The target is a YCII-related domain-containing protein from Clostridia.

Target sequence: MKCWNVLVTVHGATPPRGRATVGIGYIIKTDTAEDAKRKALDCAKLTQIQHPRKYRNATFTVEDSNVKEF

Starting nanobody, numbered sequentially along its chain: QVQLQESGGGLVQAGGSLRLSCAASERISSSYSVGWFRQAPGREREFLAQIFWGGDFPYYAESVKDRTTISRDNAKNTVYLEMNNLNADDTGIYFCAATIYSWTSDEDLYDYWGQGTQVTVSS

Predicted structure:
Amino acid sequence: MKCWNVLVTVHGATPPRGRATVGIGYIIKTDTAEDAKRKALDCAKLTQIQHPRKYRNATFTVEDSNVKEF
Amino acid sequence: QVQLQESGGGLVQAGGSLRLSCAASERISSSYSVGWFRQAPGREREFLAQIFWGGDFPYYAESVKDRTTISRDNAKNTVYLEMNNLNADDTGIYFCAATIYSWTSDEDLYDYWGQGTQVTVSS
């Protein structure tokens, strides 16, 4: 099992005051980069549920360059 | 529960440098990040930098990355913010904060906050 730092890109999260794309980083313990990416996206959906005022309209992507083993 | 205490603020001359400290009341978990924000009077709080404790991954706001360094000292349970080439726009209250995310500039995702330390830059 390996440790991954996965930066998830957040689209459309910001209410009317903000328009910048934001990122959220997650620490994922798993065997492969592909599984780390999938699990980080699931964690982002949980963050969305927990912070609906800011993130209810958000969508999430992960660039391969933002999946880093450490 | 972690408690954060900033120190190192005060009056600094333009062109000078500052070094702020953020001491944690207990050992910071390797799953936490510590970041620095600042707030000038009448403005929204601004993300400056953070460091992920578990992997020693620093991240910086683009506006300050060329003159700012964040670091940590595990033995002292302390995070440092160094900033060079200060100007009047750097005046404000500087806060340290902790989050469970390995990276975020969104202050709403930071759960623990220090009380802040005033930095005033004079010309």
């Amino acid at each position: 099992m390996k440790c991954w730092n996965v930066l998830v890109t957040v689209h459309g999260a910001t209410p009317p005051r903000g328009r910048a794309t934001v990122g959220i980083g997650y620490i994922i313990k798993t065997d492969t980069a592909e599984d780390a990416k999938r699990k980080a996206l699931d964690c982002a959906k949980l963050t969305q549920i927990q912070h609906p005022r800011k993130y209810r309209n958000a969508t999430f992507t992960v660039e391969d360059s933002n999946v880093k083993e450490f | 529960q972690v408690q954060l205490q900033e120190s190192g603020g005060g009056l600094v001359q333009a062109g000078g440098s500052l070094r702020l400290s953020c001491a944690a009341s207990e050992r910071i978990s390797s799953s936490y990040s510590v970041g620095w924000f600042r707030q000038a009077p009448g403005r929204e709080r601004e993300f400056l930098a953070q460091i992920f404790w578990g992997g020693d991954f620093p991240y910086y706001a683009e506006s300050v990355k060329d003159r700012t360094t964040i670091s940590r000292d595990n033995a002292k349970n302390t995070v440092y913010l160094e900033m060079n080439n200060l100007n009047a726009d750097d005046t404000g209250i500087y806060f340290c904060a902790a989050t469970i995310y390995s990276w975020t500039s969104d202050e709403d995702l930071y759960d623990y906050w220090g009380q802040g330390t005033q930095v005033t830059v004079s010309s």

All structures here are computed, and every effect on binding is predicted from them rather than measured.

The first candidate, F57→N, replaces a CDR2 phenylalanine that rests against the target's N5 and F70. Predicted binding is greatly reduced. The asparagine only grazes N5 and no longer reaches F70, which suggests that a small polar group cannot stand in for the nonpolar ring.

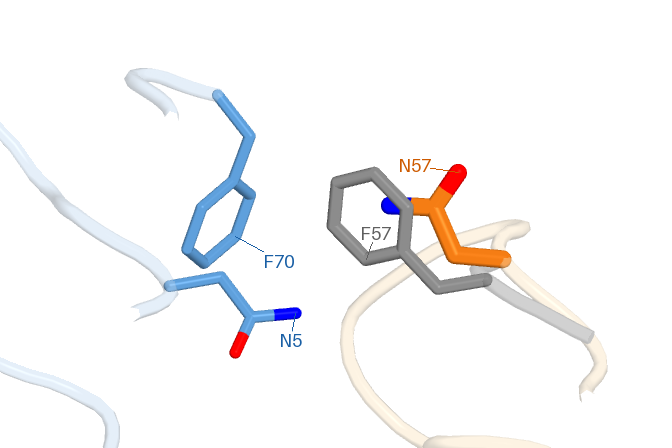
F57→N, with the old side chain in gray, the new one in orange and target residues N5 and F70 in blue. These views use one predicted model apiece and draw its polar contacts as dashes; a bond that most other predictions lack is treated as absent in the text.

In CDR1, S31→T alters a serine that has no stable contact with the target. Predicted affinity stays about level. The threonine also lies outside the interface, so its extra methyl group probably has nothing to act on.

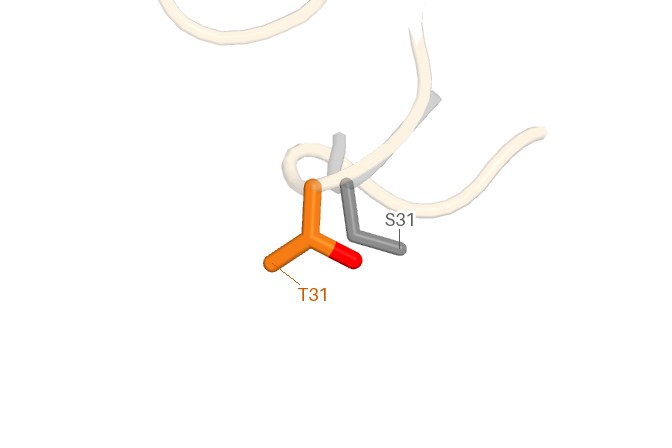
S31→T, with no target residue near enough to draw.

S102→Q changes a CDR3 serine that fits against target residues G25 and I27. It pairs backbone to backbone with G25, and also hydrogen-bonds to the target's N5 and to the main chain of G25 and Y26. The result is a large predicted loss. The complex can no longer be modelled reliably, plausibly because glutamine is too long for a site so close to the target strand.

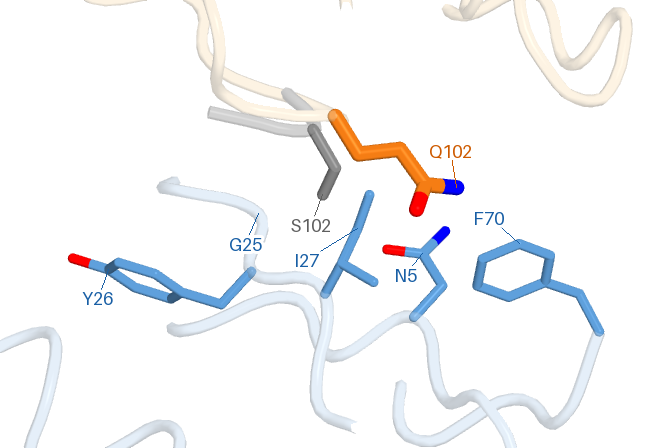
S102→Q beside target residues N5, G25, Y26 and I27.

D106→S removes a CDR3 carboxylate that lies against the target's K54, forms a salt bridge with it and hydrogen-bonds to Y55. Predicted affinity falls sharply. The binder shifts, the new serine merely brushes target R17, and binder S102 stops packing against target G25. The aspartate appears to anchor the loop to the target helix.

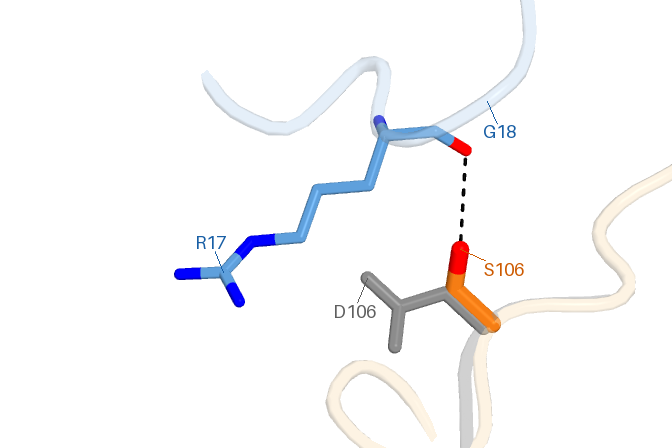
D106→S near target residues R17 and G18, with the old binder superposed on the new pose.

F52→S takes away a CDR2 ring that sits on the target's I27 and F70. Predicted binding is essentially unchanged. The serine makes no lasting contact, but the neighbouring binder residue W53 now leans on I27 and may compensate. The mutation is not kept.

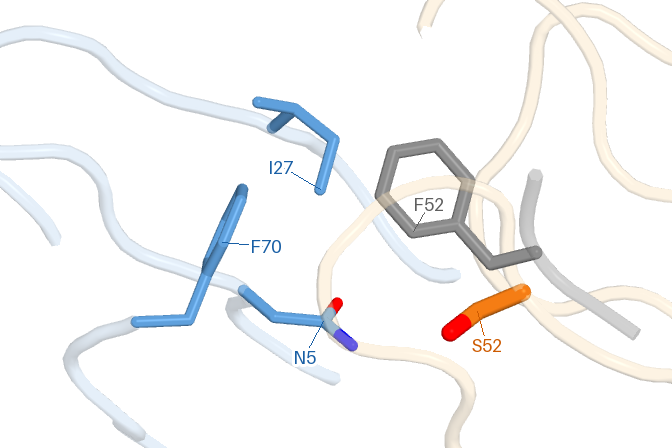
F52→S with target residues N5, I27 and F70.

With F57→H, a different ring replaces the phenylalanine that touches target N5 and F70. The mutation is predicted to impair binding, though less than asparagine does. Histidine holds neither contact, so a ring alone seems insufficient, and the size or hydrophobicity of phenylalanine probably matters.

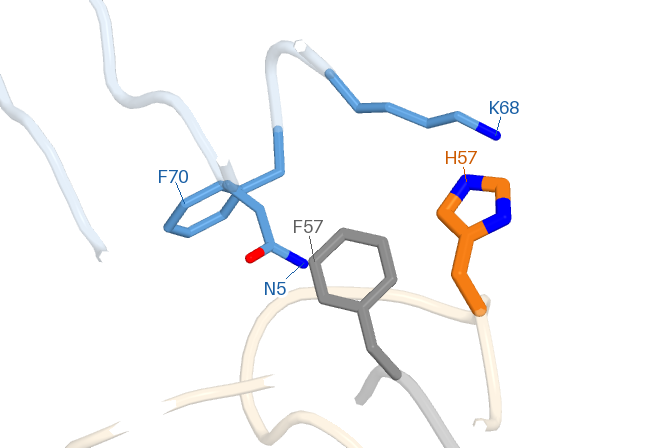
F57→H with target residues N5, K68 and F70.

Y59→A trims a CDR2 tyrosine that makes no persistent contact with the target. Predicted binding is improved, and this candidate replaces the starting nanobody as the best design so far. The alanine makes no persistent contact either, so the contacts do not explain the gain.

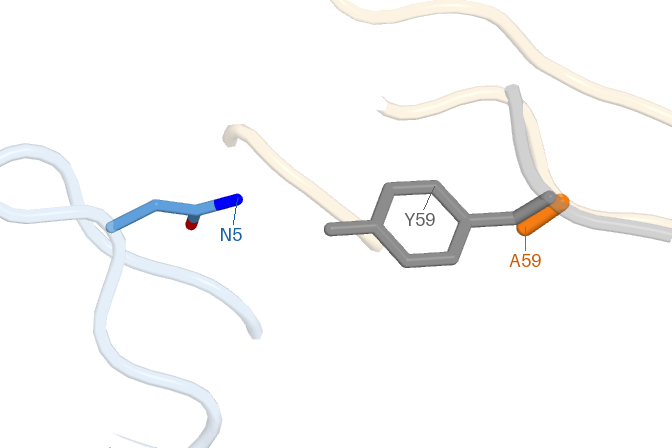
Y59→A with target residue N5.

On this new background, S102→I replaces the serine that hydrogen-bonds to target N5, G25 and Y26. Predicted affinity drops steeply, and no reliable binding mode emerges. Isoleucine is branched and has no hydroxyl. Since polar glutamine fares similarly, the likely requirement is a small side chain, perhaps with serine's particular hydrogen-bonding geometry.

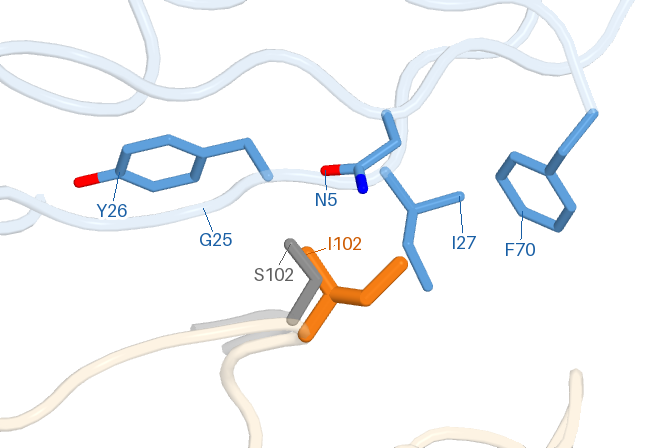
S102→I beside target residues N5, G25, Y26 and I27.

S105→Q lengthens a CDR3 residue that touches P16 and R19 in a target loop. There is no appreciable change in predicted binding, and serine is retained. The glutamine only skims target R19 and A20, apparently gaining little from its longer reach.

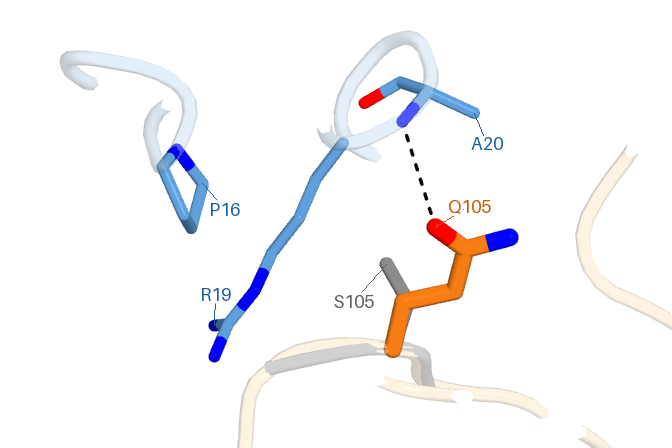
S105→Q with target residues P16, R19 and A20.

W103→F alters a CDR3 tryptophan that lies against the target's L7, R19 and G23 while its backbone hydrogen-bonds to that of G25. Predicted affinity rises, so the best design so far now carries Y59→A + W103→F. Phenylalanine preserves all of these contacts. The smaller ring may fit the site more comfortably, although the contacts themselves do not reveal why.

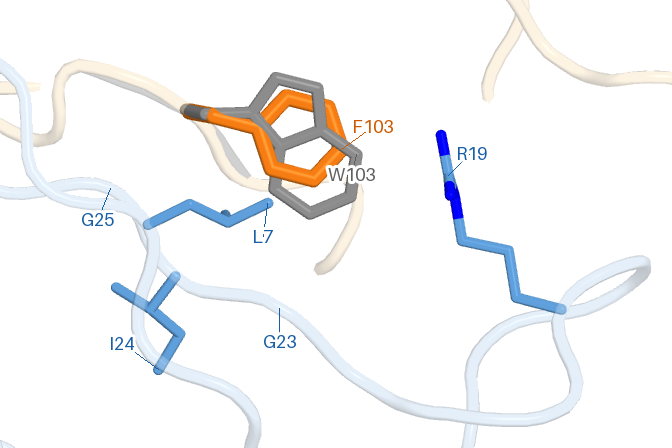
W103→F among target residues L7, R19, G23 and G25.

I100→T changes a CDR3 isoleucine with no settled partner on the target. Predicted binding remains much the same, and the mutation is not adopted. The threonine lightly touches target I27, while binder E46 and F57 lose their packing against target R17 and F70, respectively. Those contacts thus seem dispensable in this setting.

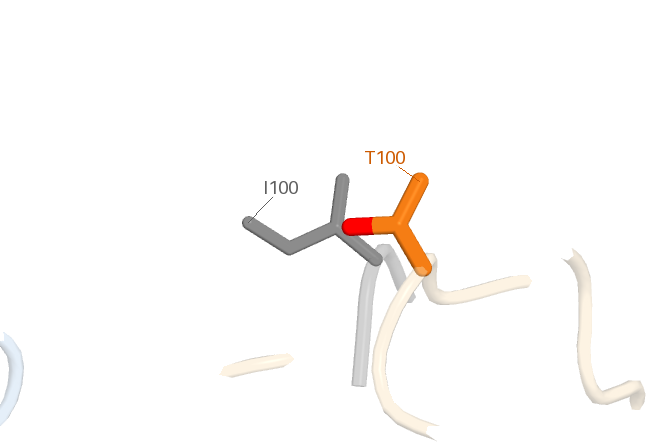
I100→T, with no target residue close enough to show.

D106→Y puts an aromatic ring in place of the aspartate that engages target K54 and Y55. A large predicted loss follows. The binder is repositioned, with the tyrosine against target L7. Binder D108 loses its salt bridge to K54, and binder F57 leaves target F70. As with serine, removing the carboxylate seems to release the loop from the helix.

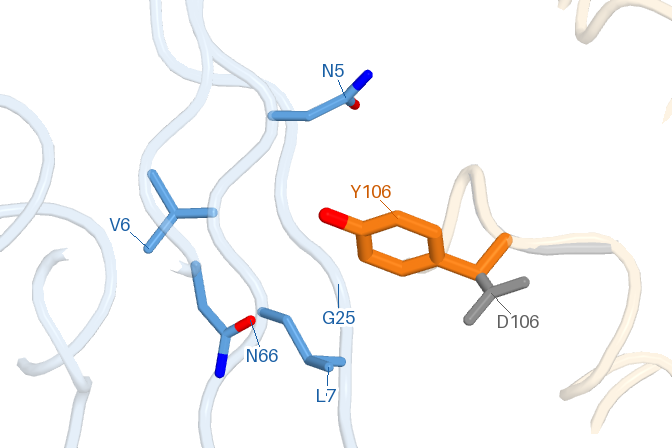
D106→Y near target residues N5, L7 and G25, with the old binder superposed on the new pose.

F103→T exchanges the ring that covers target L7, R19 and G23 for a small polar side chain. Predicted binding is reduced. Threonine keeps the L7 contact and the backbone bond to target G25, but misses R19 and G23. The site probably needs enough surface to span these residues, with no benefit from the extra bulk of tryptophan.

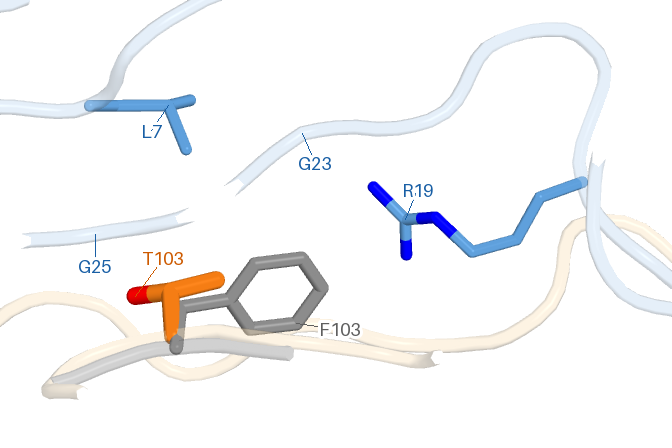
F103→T among target residues L7, R19, G23 and G25.

Y101→N replaces a CDR3 tyrosine that nestles against the target's I24, Y26 and T47 and hydrogen-bonds to T47. This is predicted to impair binding severely. The binder has no dependable placement, presumably because asparagine lacks both the surface to cover the strand and the length to reach the helix at T47.

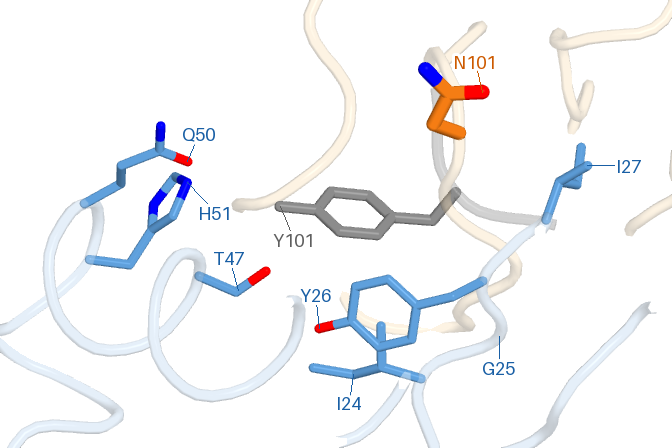
Y101→N overlaid on the earlier design's pose, with target residues I24, Y26, T47 and H51.

S30→G removes a CDR1 side chain that does not regularly touch the target. The candidate shows neither a clear predicted gain nor a loss, and is set aside. Glycine likewise stays out of contact. Binder F57 again loses its packing on target F70, so that contact alone may not account for the preference for phenylalanine at 57.

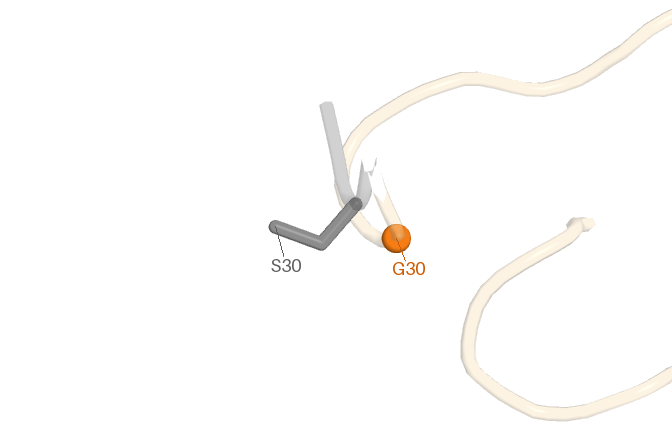
S30→G, with no target residue within drawing range.

D108→K reverses the charge of a CDR3 residue that forms salt bridges with the target's R53 and K54. Predicted affinity falls a long way. No trustworthy arrangement of the complex is found, consistent with repulsion between the lysine and this basic stretch of helix.

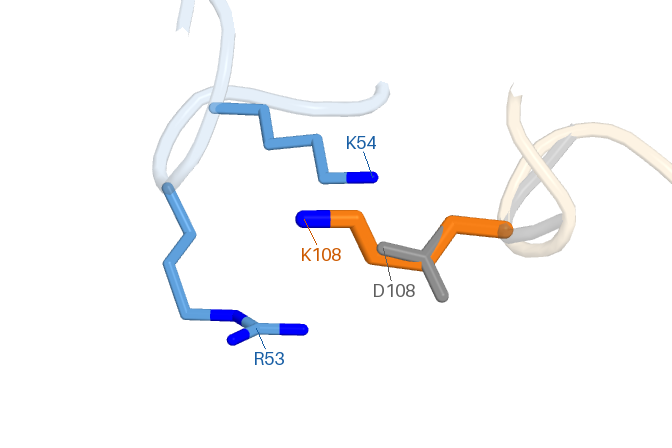
D108→K overlaid on the earlier design's pose, with target residues R53 and K54.

F52→M substitutes a flexible nonpolar chain for the ring on target I27 and F70. Predicted binding is about the same, and phenylalanine stays. Methionine maintains both contacts. Given that serine is also tolerated, this position appears undemanding.

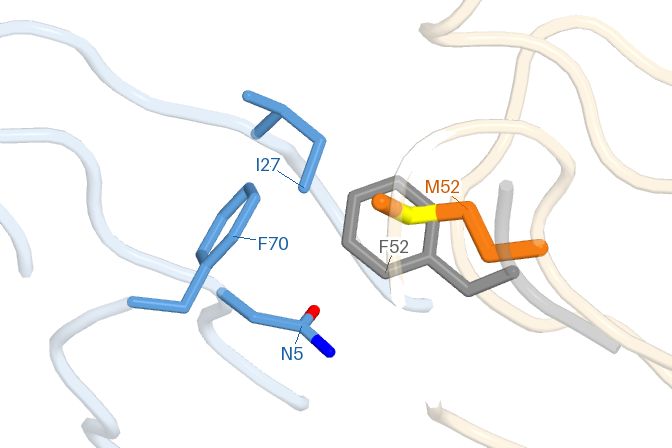
F52→M with target residues N5, I27 and F70.

S105→W enlarges a serine that, in the best design so far, rests on target P16. The outcome is a predicted loss. Tryptophan still touches P16 but gains no partner, and binder E46 no longer packs against target R17. Because that packing also disappears harmlessly with I100→T, crowding of the target loop by the rigid ring may be the better explanation.

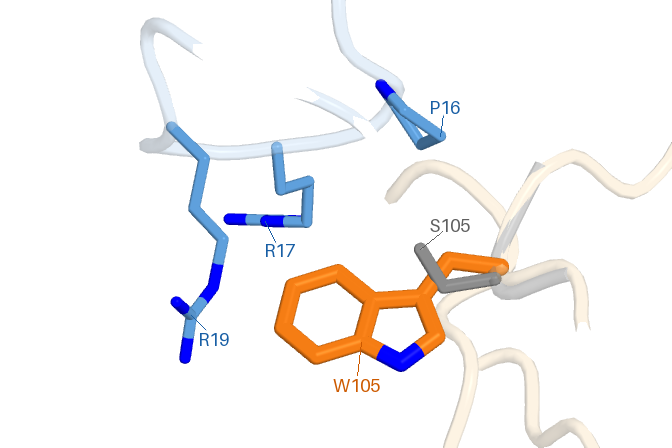
S105→W with target residues P16, R17 and R19.

D106→I swaps the aspartate bonded to target K54 and Y55 for a hydrophobic residue of similar size. Predicted binding is strongly reduced. Isoleucine packs against target V22, I24, K54 and Y55, but forms neither the salt bridge nor the hydrogen bond, and binder Y101 loses its hold on target T47. Added nonpolar contact seemingly cannot replace the carboxylate.

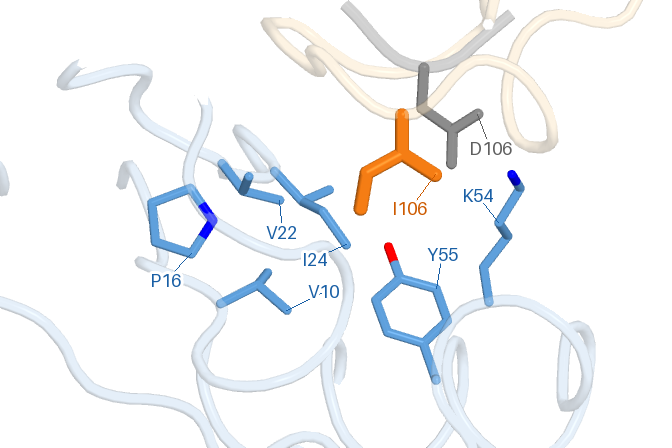
D106→I among target residues V22, I24, K54 and Y55.

The best design overall is Y59→A + W103→F, which has a confidently modelled interface and improved predicted binding relative to the starting nanobody.

Final sequence: QVQLQESGGGLVQAGGSLRLSCAASERISSSYSVGWFRQAPGREREFLAQIFWGGDFPAYAESVKDRTTISRDNAKNTVYLEMNNLNADDTGIYFCAATIYSFTSDEDLYDYWGQGTQVTVSS

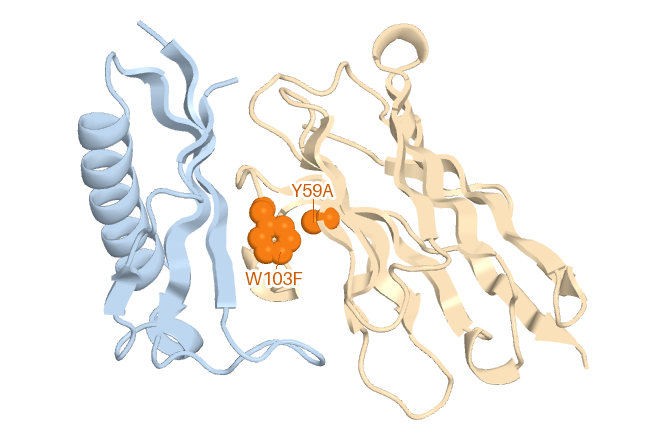
The final complex, with the target in pale blue, the binder in pale orange and the side chains of Y59→A + W103→F as orange spheres.

Against this target, the predictions favor a binder whose CDR3 engages both the strand from G23 to I27 and the helical residues from T47 to Y55. Along the strand, they favor tyrosine at binder position 101, a small hydrogen-bonding serine at 102, and phenylalanine over tryptophan or threonine at 103, with the backbones of 102 and 103 paired to target G25. Aspartates at binder positions 106 and 108 complement the target's R53, K54 and Y55. Binder L109 also packs against target I24 and H51, and framework E46 forms a salt bridge with target R17, though neither is tested by mutation.

In the binder's CDR2, the predictions prefer phenylalanine at 57 and, for reasons that remain unclear, alanine over tyrosine at 59. Binder positions 30, 31, 52 and 100 tolerate the mutations tried without predicted benefit. The changes to avoid, as modelled, are enlarging S102, placing a bulky ring at 105, putting smaller polar residues at 57, 101 or 103, and removing or reversing the negative charge that faces the target's basic helix.